# Sequence changes in an antibody Fv against an alpha amylase C-terminal domain-containing protein

The target is an alpha amylase C-terminal domain-containing protein from Salmonella enterica.

Target sequence: SNCIAFSRSGTEENPGCVVVLSNGDDGEKTLLLGDNYANKTWRDFLGNRNEHVVTNDQGEATFFCNAGSVSVWVIEDV

Starting Fv, with VH and VL each numbered sequentially: VH: EVQLVESGGGLVQPGGSLRLSCAASGFTVDDYAIHWVRQAPGKGLEWVGALAVSGTPYYNSNLKSRFTISRDTSKNTVYLQMNSLRAEDTAVYYCARILRRGLSNAIGYWGQGTLVTVSS VL: DIQMTQSPSSLSASVGDRVTITCRASESISSWLSWYQQKPGKAPKLLIYNANKLQSGVPSRFSGSGSGTDFTLTISSLQPEDFATYYCKQYYTVPHTFGQGTKVEIK

Every structure and binding outcome here comes from prediction, and none has been measured.

1. VH Y58E leaves predicted affinity about where it was. The CDR-H2 tyrosine rests against target Val78, while glutamate finds no lasting partner, and VH Val53 gains a backbone hydrogen bond to target Glu76. The ring seems dispensable. The starting design remains the template, the best so far, on which the next variant is built.

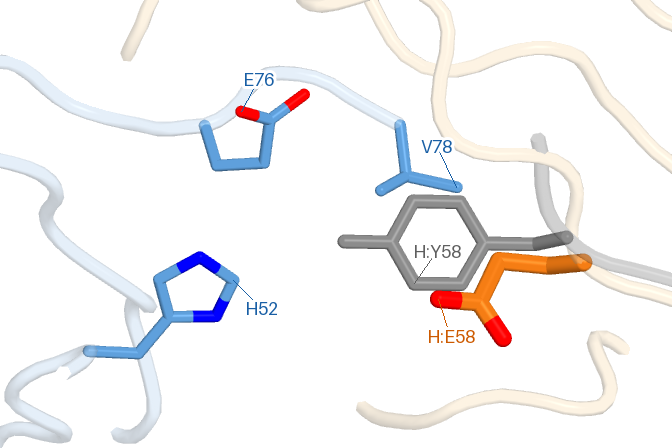
VH Y58E, with the old side chain in gray, the new one in orange, and target His52, Glu76 and Val78 in blue. In every panel, a dashed line is a polar contact in that particular model; the description keeps to bonds found in a majority of the models.

2. VL V94I scores level with the template and is not kept. In CDR-L3, valine only grazes target Val78, and the longer isoleucine settles against it. The closer hydrophobic contact brings no evident benefit.

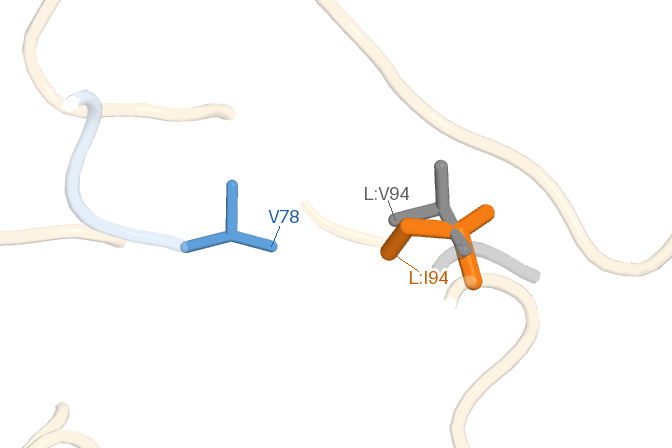
VL V94I beside target Val78.

3. With VH R100N, predicted binding is essentially unchanged, so arginine stays. Both CDR-H3 side chains lie against target Glu12 and Glu13, but asparagine replaces the salt bridge to Glu12 with a hydrogen bond to its backbone. Either the charge pair contributes little or the new bond compensates.

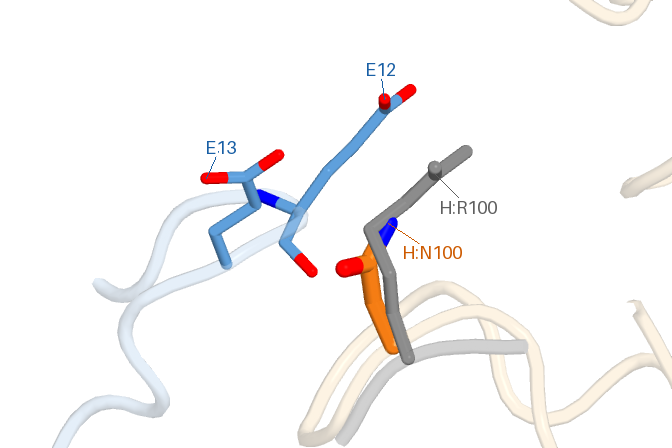
VH R100N near target Glu12 and Glu13.

4. VH T56G makes no real difference to the score and is set aside. This CDR-H2 threonine merely brushes target Arg43 and Glu76, and glycine makes no consistent contact. There is probably little to lose here in this template.

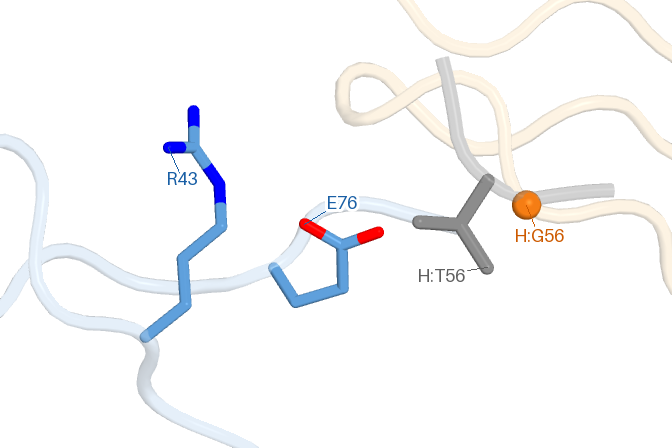
VH T56G with target Arg43 and Glu76.

5. VH A33W is expected to reduce affinity sharply and is rejected. The small CDR-H1 alanine sits against target Val78, whereas with tryptophan the complex cannot be modelled reliably. A plausible reading is that the indole ring is too large for the space beside that valine.

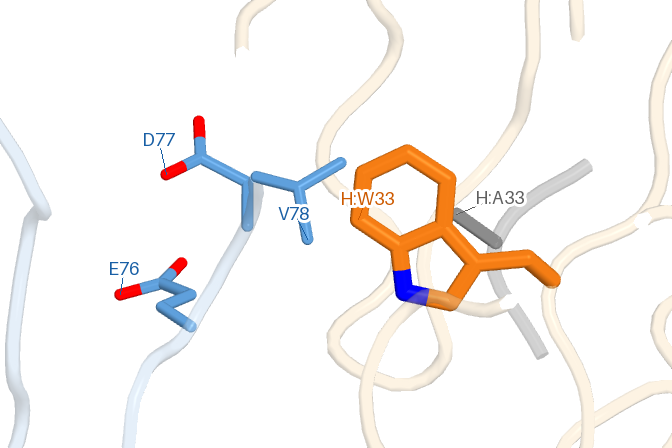
VH A33W with target Glu76, Asp77 and Val78.

6. VH A50N scores below the template and is dropped. Alanine in this CDR-H2 position makes only glancing contact with target Val78. The variant's placement is uncertain, so contacts cannot explain the loss, though a larger, polar amide may be a poor neighbor for a hydrophobic valine.

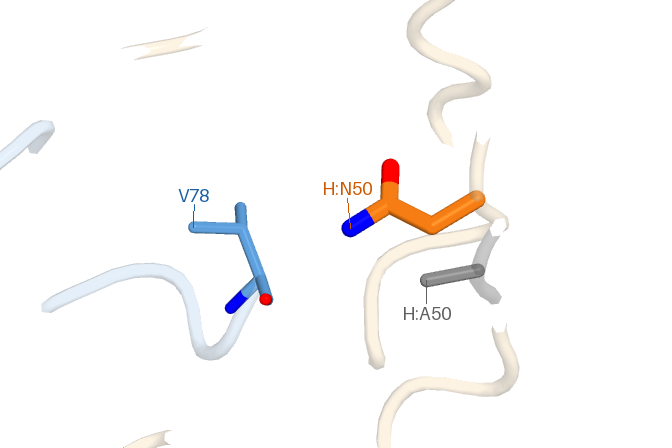
VH A50N near target Val78.

7. Predicted affinity increases with VH S54Y, which becomes the template. The CDR-H2 serine touches target Arg43 and hydrogen-bonds to Glu76, while tyrosine spreads across target Arg43, Phe45, Val74 and Glu76. VH Thr56 now supplies a hydrogen bond to that glutamate, and VH Tyr58 leans against it. The gain probably comes from the ring covering a hydrophobic patch that serine cannot reach.

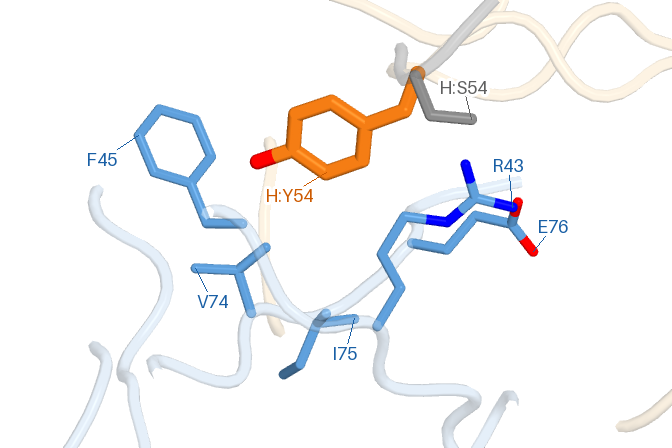
VH S54Y among target Arg43, Phe45, Val74, Ile75 and Glu76.

8. VH G102K is inferior by the score, and the template stands. Lysine retains this CDR-H3 glycine's backbone hydrogen bonds to target Lys40 and Asp77. It also reaches target Pro15, Tyr37 and Ile75, hydrogen-bonding to the tyrosine. However, VH Leu103 loses target Tyr37, and VH Arg100 loses its contact with target Glu13 and its bond to the Glu12 backbone. The long side chain may gain its contacts at its neighbors' expense.

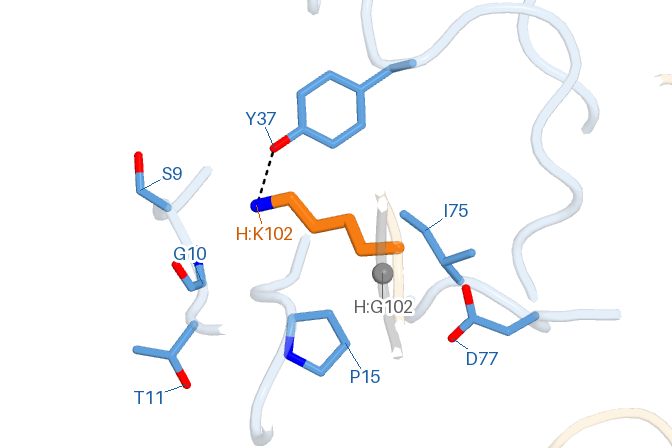
VH G102K with target residues including Pro15, Tyr37, Ile75 and Asp77.

9. VH A33P has little effect on predicted affinity and is not carried forward. Proline preserves alanine's contact with target Val78 and adds Asp77, while VH Val53 picks up target Glu76. In exchange, VH Ile98 leaves target Asp77, and CDR-H3 hydrogen bonds to target Glu12 and Lys40 disappear. Unlike tryptophan, a compact residue seems to fit, with gains and losses cancelling.

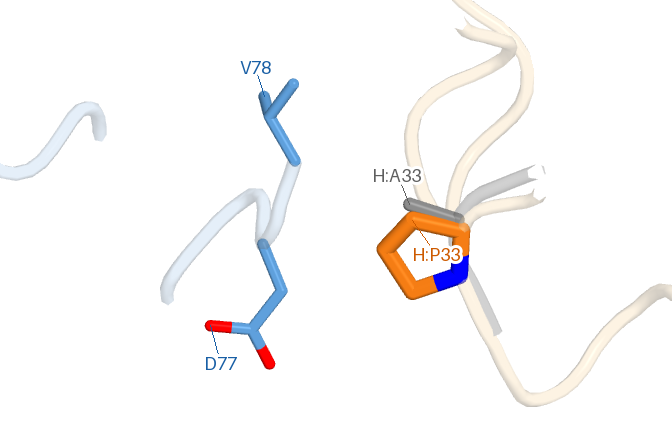
VH A33P beside target Asp77 and Val78.

10. Predicted binding is stronger with VL Y92S, which joins VH S54Y in the template. The CDR-L3 tyrosine lies against target Asn39, bonds to it through the backbone, and hydrogen-bonds to target Asp57. Serine makes just a hydrogen bond to Asn39. Elsewhere, VH Tyr58 no longer rests on target Glu76, and VH Arg100 and VL Tyr49 lose bonds to target Glu12. These losses do not explain the improvement, although a small polar residue may be easier to accommodate here.

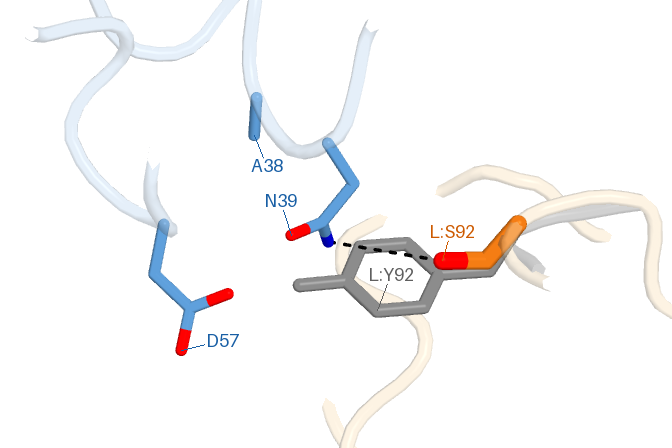
VL Y92S near target Ala38, Asn39 and Asp57.

11. With VH Y32D, predicted affinity decreases, so tyrosine is retained. The CDR-H1 ring skims target Glu13, while aspartate has no stable contact. VH Ile98 also loses target Asp77, although VL Ser28 gains a hydrogen bond to target Asp57. A negative charge near the glutamate may be unfavorable, or the ring may help support the neighboring loop.

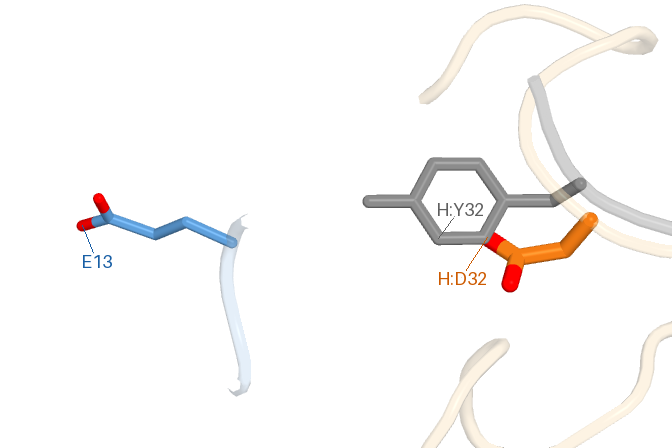
VH Y32D near target Glu13.

12. VH L103I scores about the same as the template, which keeps its leucine. That CDR-H3 residue contacts target Tyr37, and isoleucine touches both Asn36 and Tyr37, while VH Tyr58 returns to target Glu76. In this setting, either hydrophobic shape appears to serve.

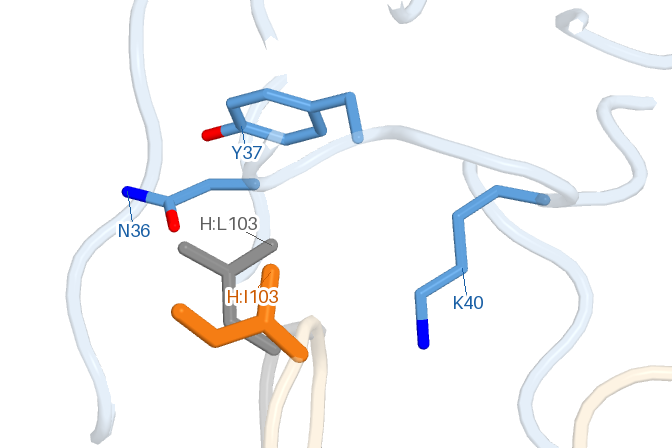
VH L103I with target Asn36, Tyr37 and Lys40.

13. VH G102D is expected to enhance affinity and enters the template. Aspartate keeps glycine's backbone hydrogen bonds to target Lys40 and Asp77, nestles against target Pro15 and Ile75, and hydrogen-bonds to the backbone of target Gly16. Lysine also reaches Pro15 and Ile75 yet scores below glycine, so filling the space is not enough. The shorter side chain and its bond to Gly16 plausibly make the difference, despite the like charge of target Asp77 nearby.

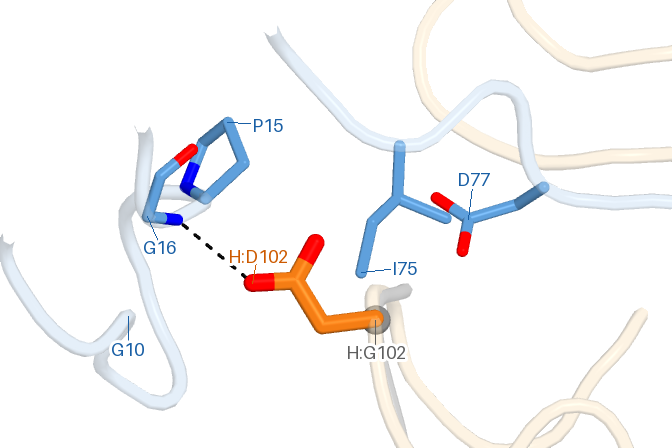
VH G102D among target Gly10, Pro15, Gly16, Ile75 and Asp77.

14. VH A33W, now tried on the updated template, scores far below it and is discarded. Where alanine touches target Val78, tryptophan meets target Ala38 and hydrogen-bonds to Asn39, with the Fv docked differently. This again suggests that the original arrangement has no room for the ring.

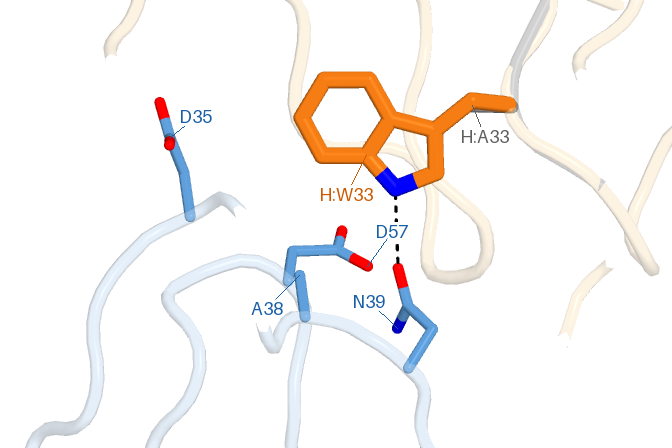
VH A33W with target Asp35, Ala38, Asn39 and Asp57, the template overlaid on the variant's pose.

15. VH L103I, also repeated on the updated template, gives much weaker predicted binding and is rejected. Leucine lies against target Asn36 and Tyr37, but isoleucine only grazes Glu12. VH Tyr54 also loses target Phe45 and Glu76, and VH Ile98 loses target Asp77. The only sequence difference from variant 12 is VH G102D. Perhaps a flexible glycine lets the loop absorb a beta-branched neighbor, whereas aspartate does not.

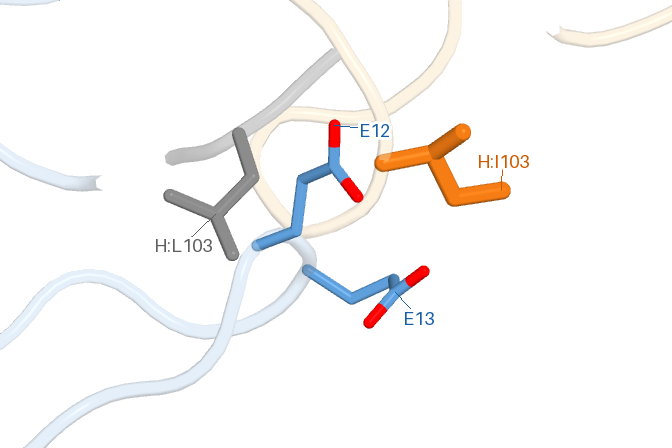
VH L103I with target Glu12 and Glu13, the template overlaid on the variant's pose.

16. VH R101Y is far inferior by the score, and arginine stays. This CDR-H3 arginine contacts target Pro15 and Asp77, forms a salt bridge with the aspartate, and hydrogen-bonds to the backbone of target Ile75. The tyrosine variant yields no dependable model of the complex. A neutral ring probably cannot replace arginine's combination of charge, reach and hydrogen bonding.

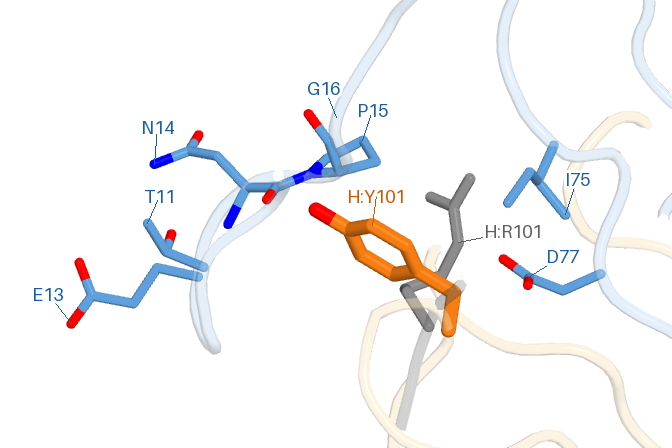
VH R101Y overlaid on the template's pose, with target residues including Pro15, Ile75 and Asp77.

The best design overall is variant 13, which carries VH S54Y/G102D and VL Y92S. It scores far above the starting design, and its interface is predicted with confidence.

Final Fv: VH: EVQLVESGGGLVQPGGSLRLSCAASGFTVDDYAIHWVRQAPGKGLEWVGALAVYGTPYYNSNLKSRFTISRDTSKNTVYLQMNSLRAEDTAVYYCARILRRDLSNAIGYWGQGTLVTVSS VL: DIQMTQSPSSLSASVGDRVTITCRASESISSWLSWYQQKPGKAPKLLIYNANKLQSGVPSRFSGSGSGTDFTLTISSLQPEDFATYYCKQYSTVPHTFGQGTKVEIK

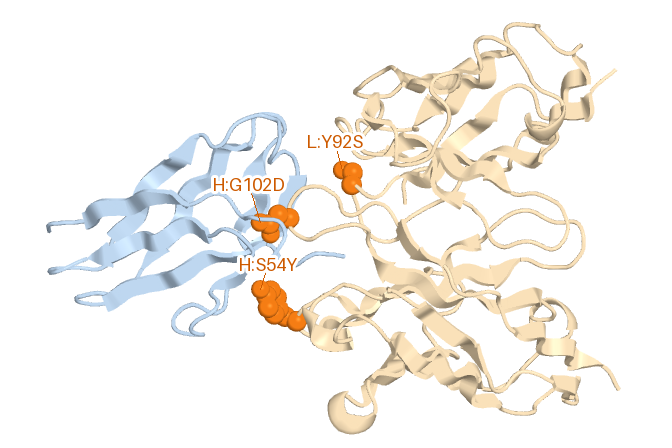
The whole final complex, with the target in pale blue, the binder in pale orange, and the side chains that differ from the start as orange spheres.

The predictions favor a binder that surrounds target Glu76, Asp77 and Val78. The valine sits among VH Ala33, His35 and Tyr58 and VL Val94 and His96. The glutamate rests against VH Ala52 and takes hydrogen bonds from VH Thr56 and Tyr58. The aspartate is held by VH Val53, Ile98 and Asn105 and by the positively charged VH Arg101.

Around this core, the models prefer an aromatic ring at VH 54 over target Phae45 and Val74, a short hydrogen-bond acceptor at VH 102 beside target Gly16, and a small polar residue at VL 92. VH Leu103 and VL Trp32 cover the target stretch from Asn36 to Lys40, while VL Ser30 bonds to target Asn39 and Asp57.

The predictions disfavor bulk at VH 33, asparagine at VH 50, aspartate at VH 32, lysine at VH 102 and tyrosine in place of VH Arg101. They also favor keeping leucine at VH 103 once VH Asp102 is present, since a change tolerated on one template can be costly on the next.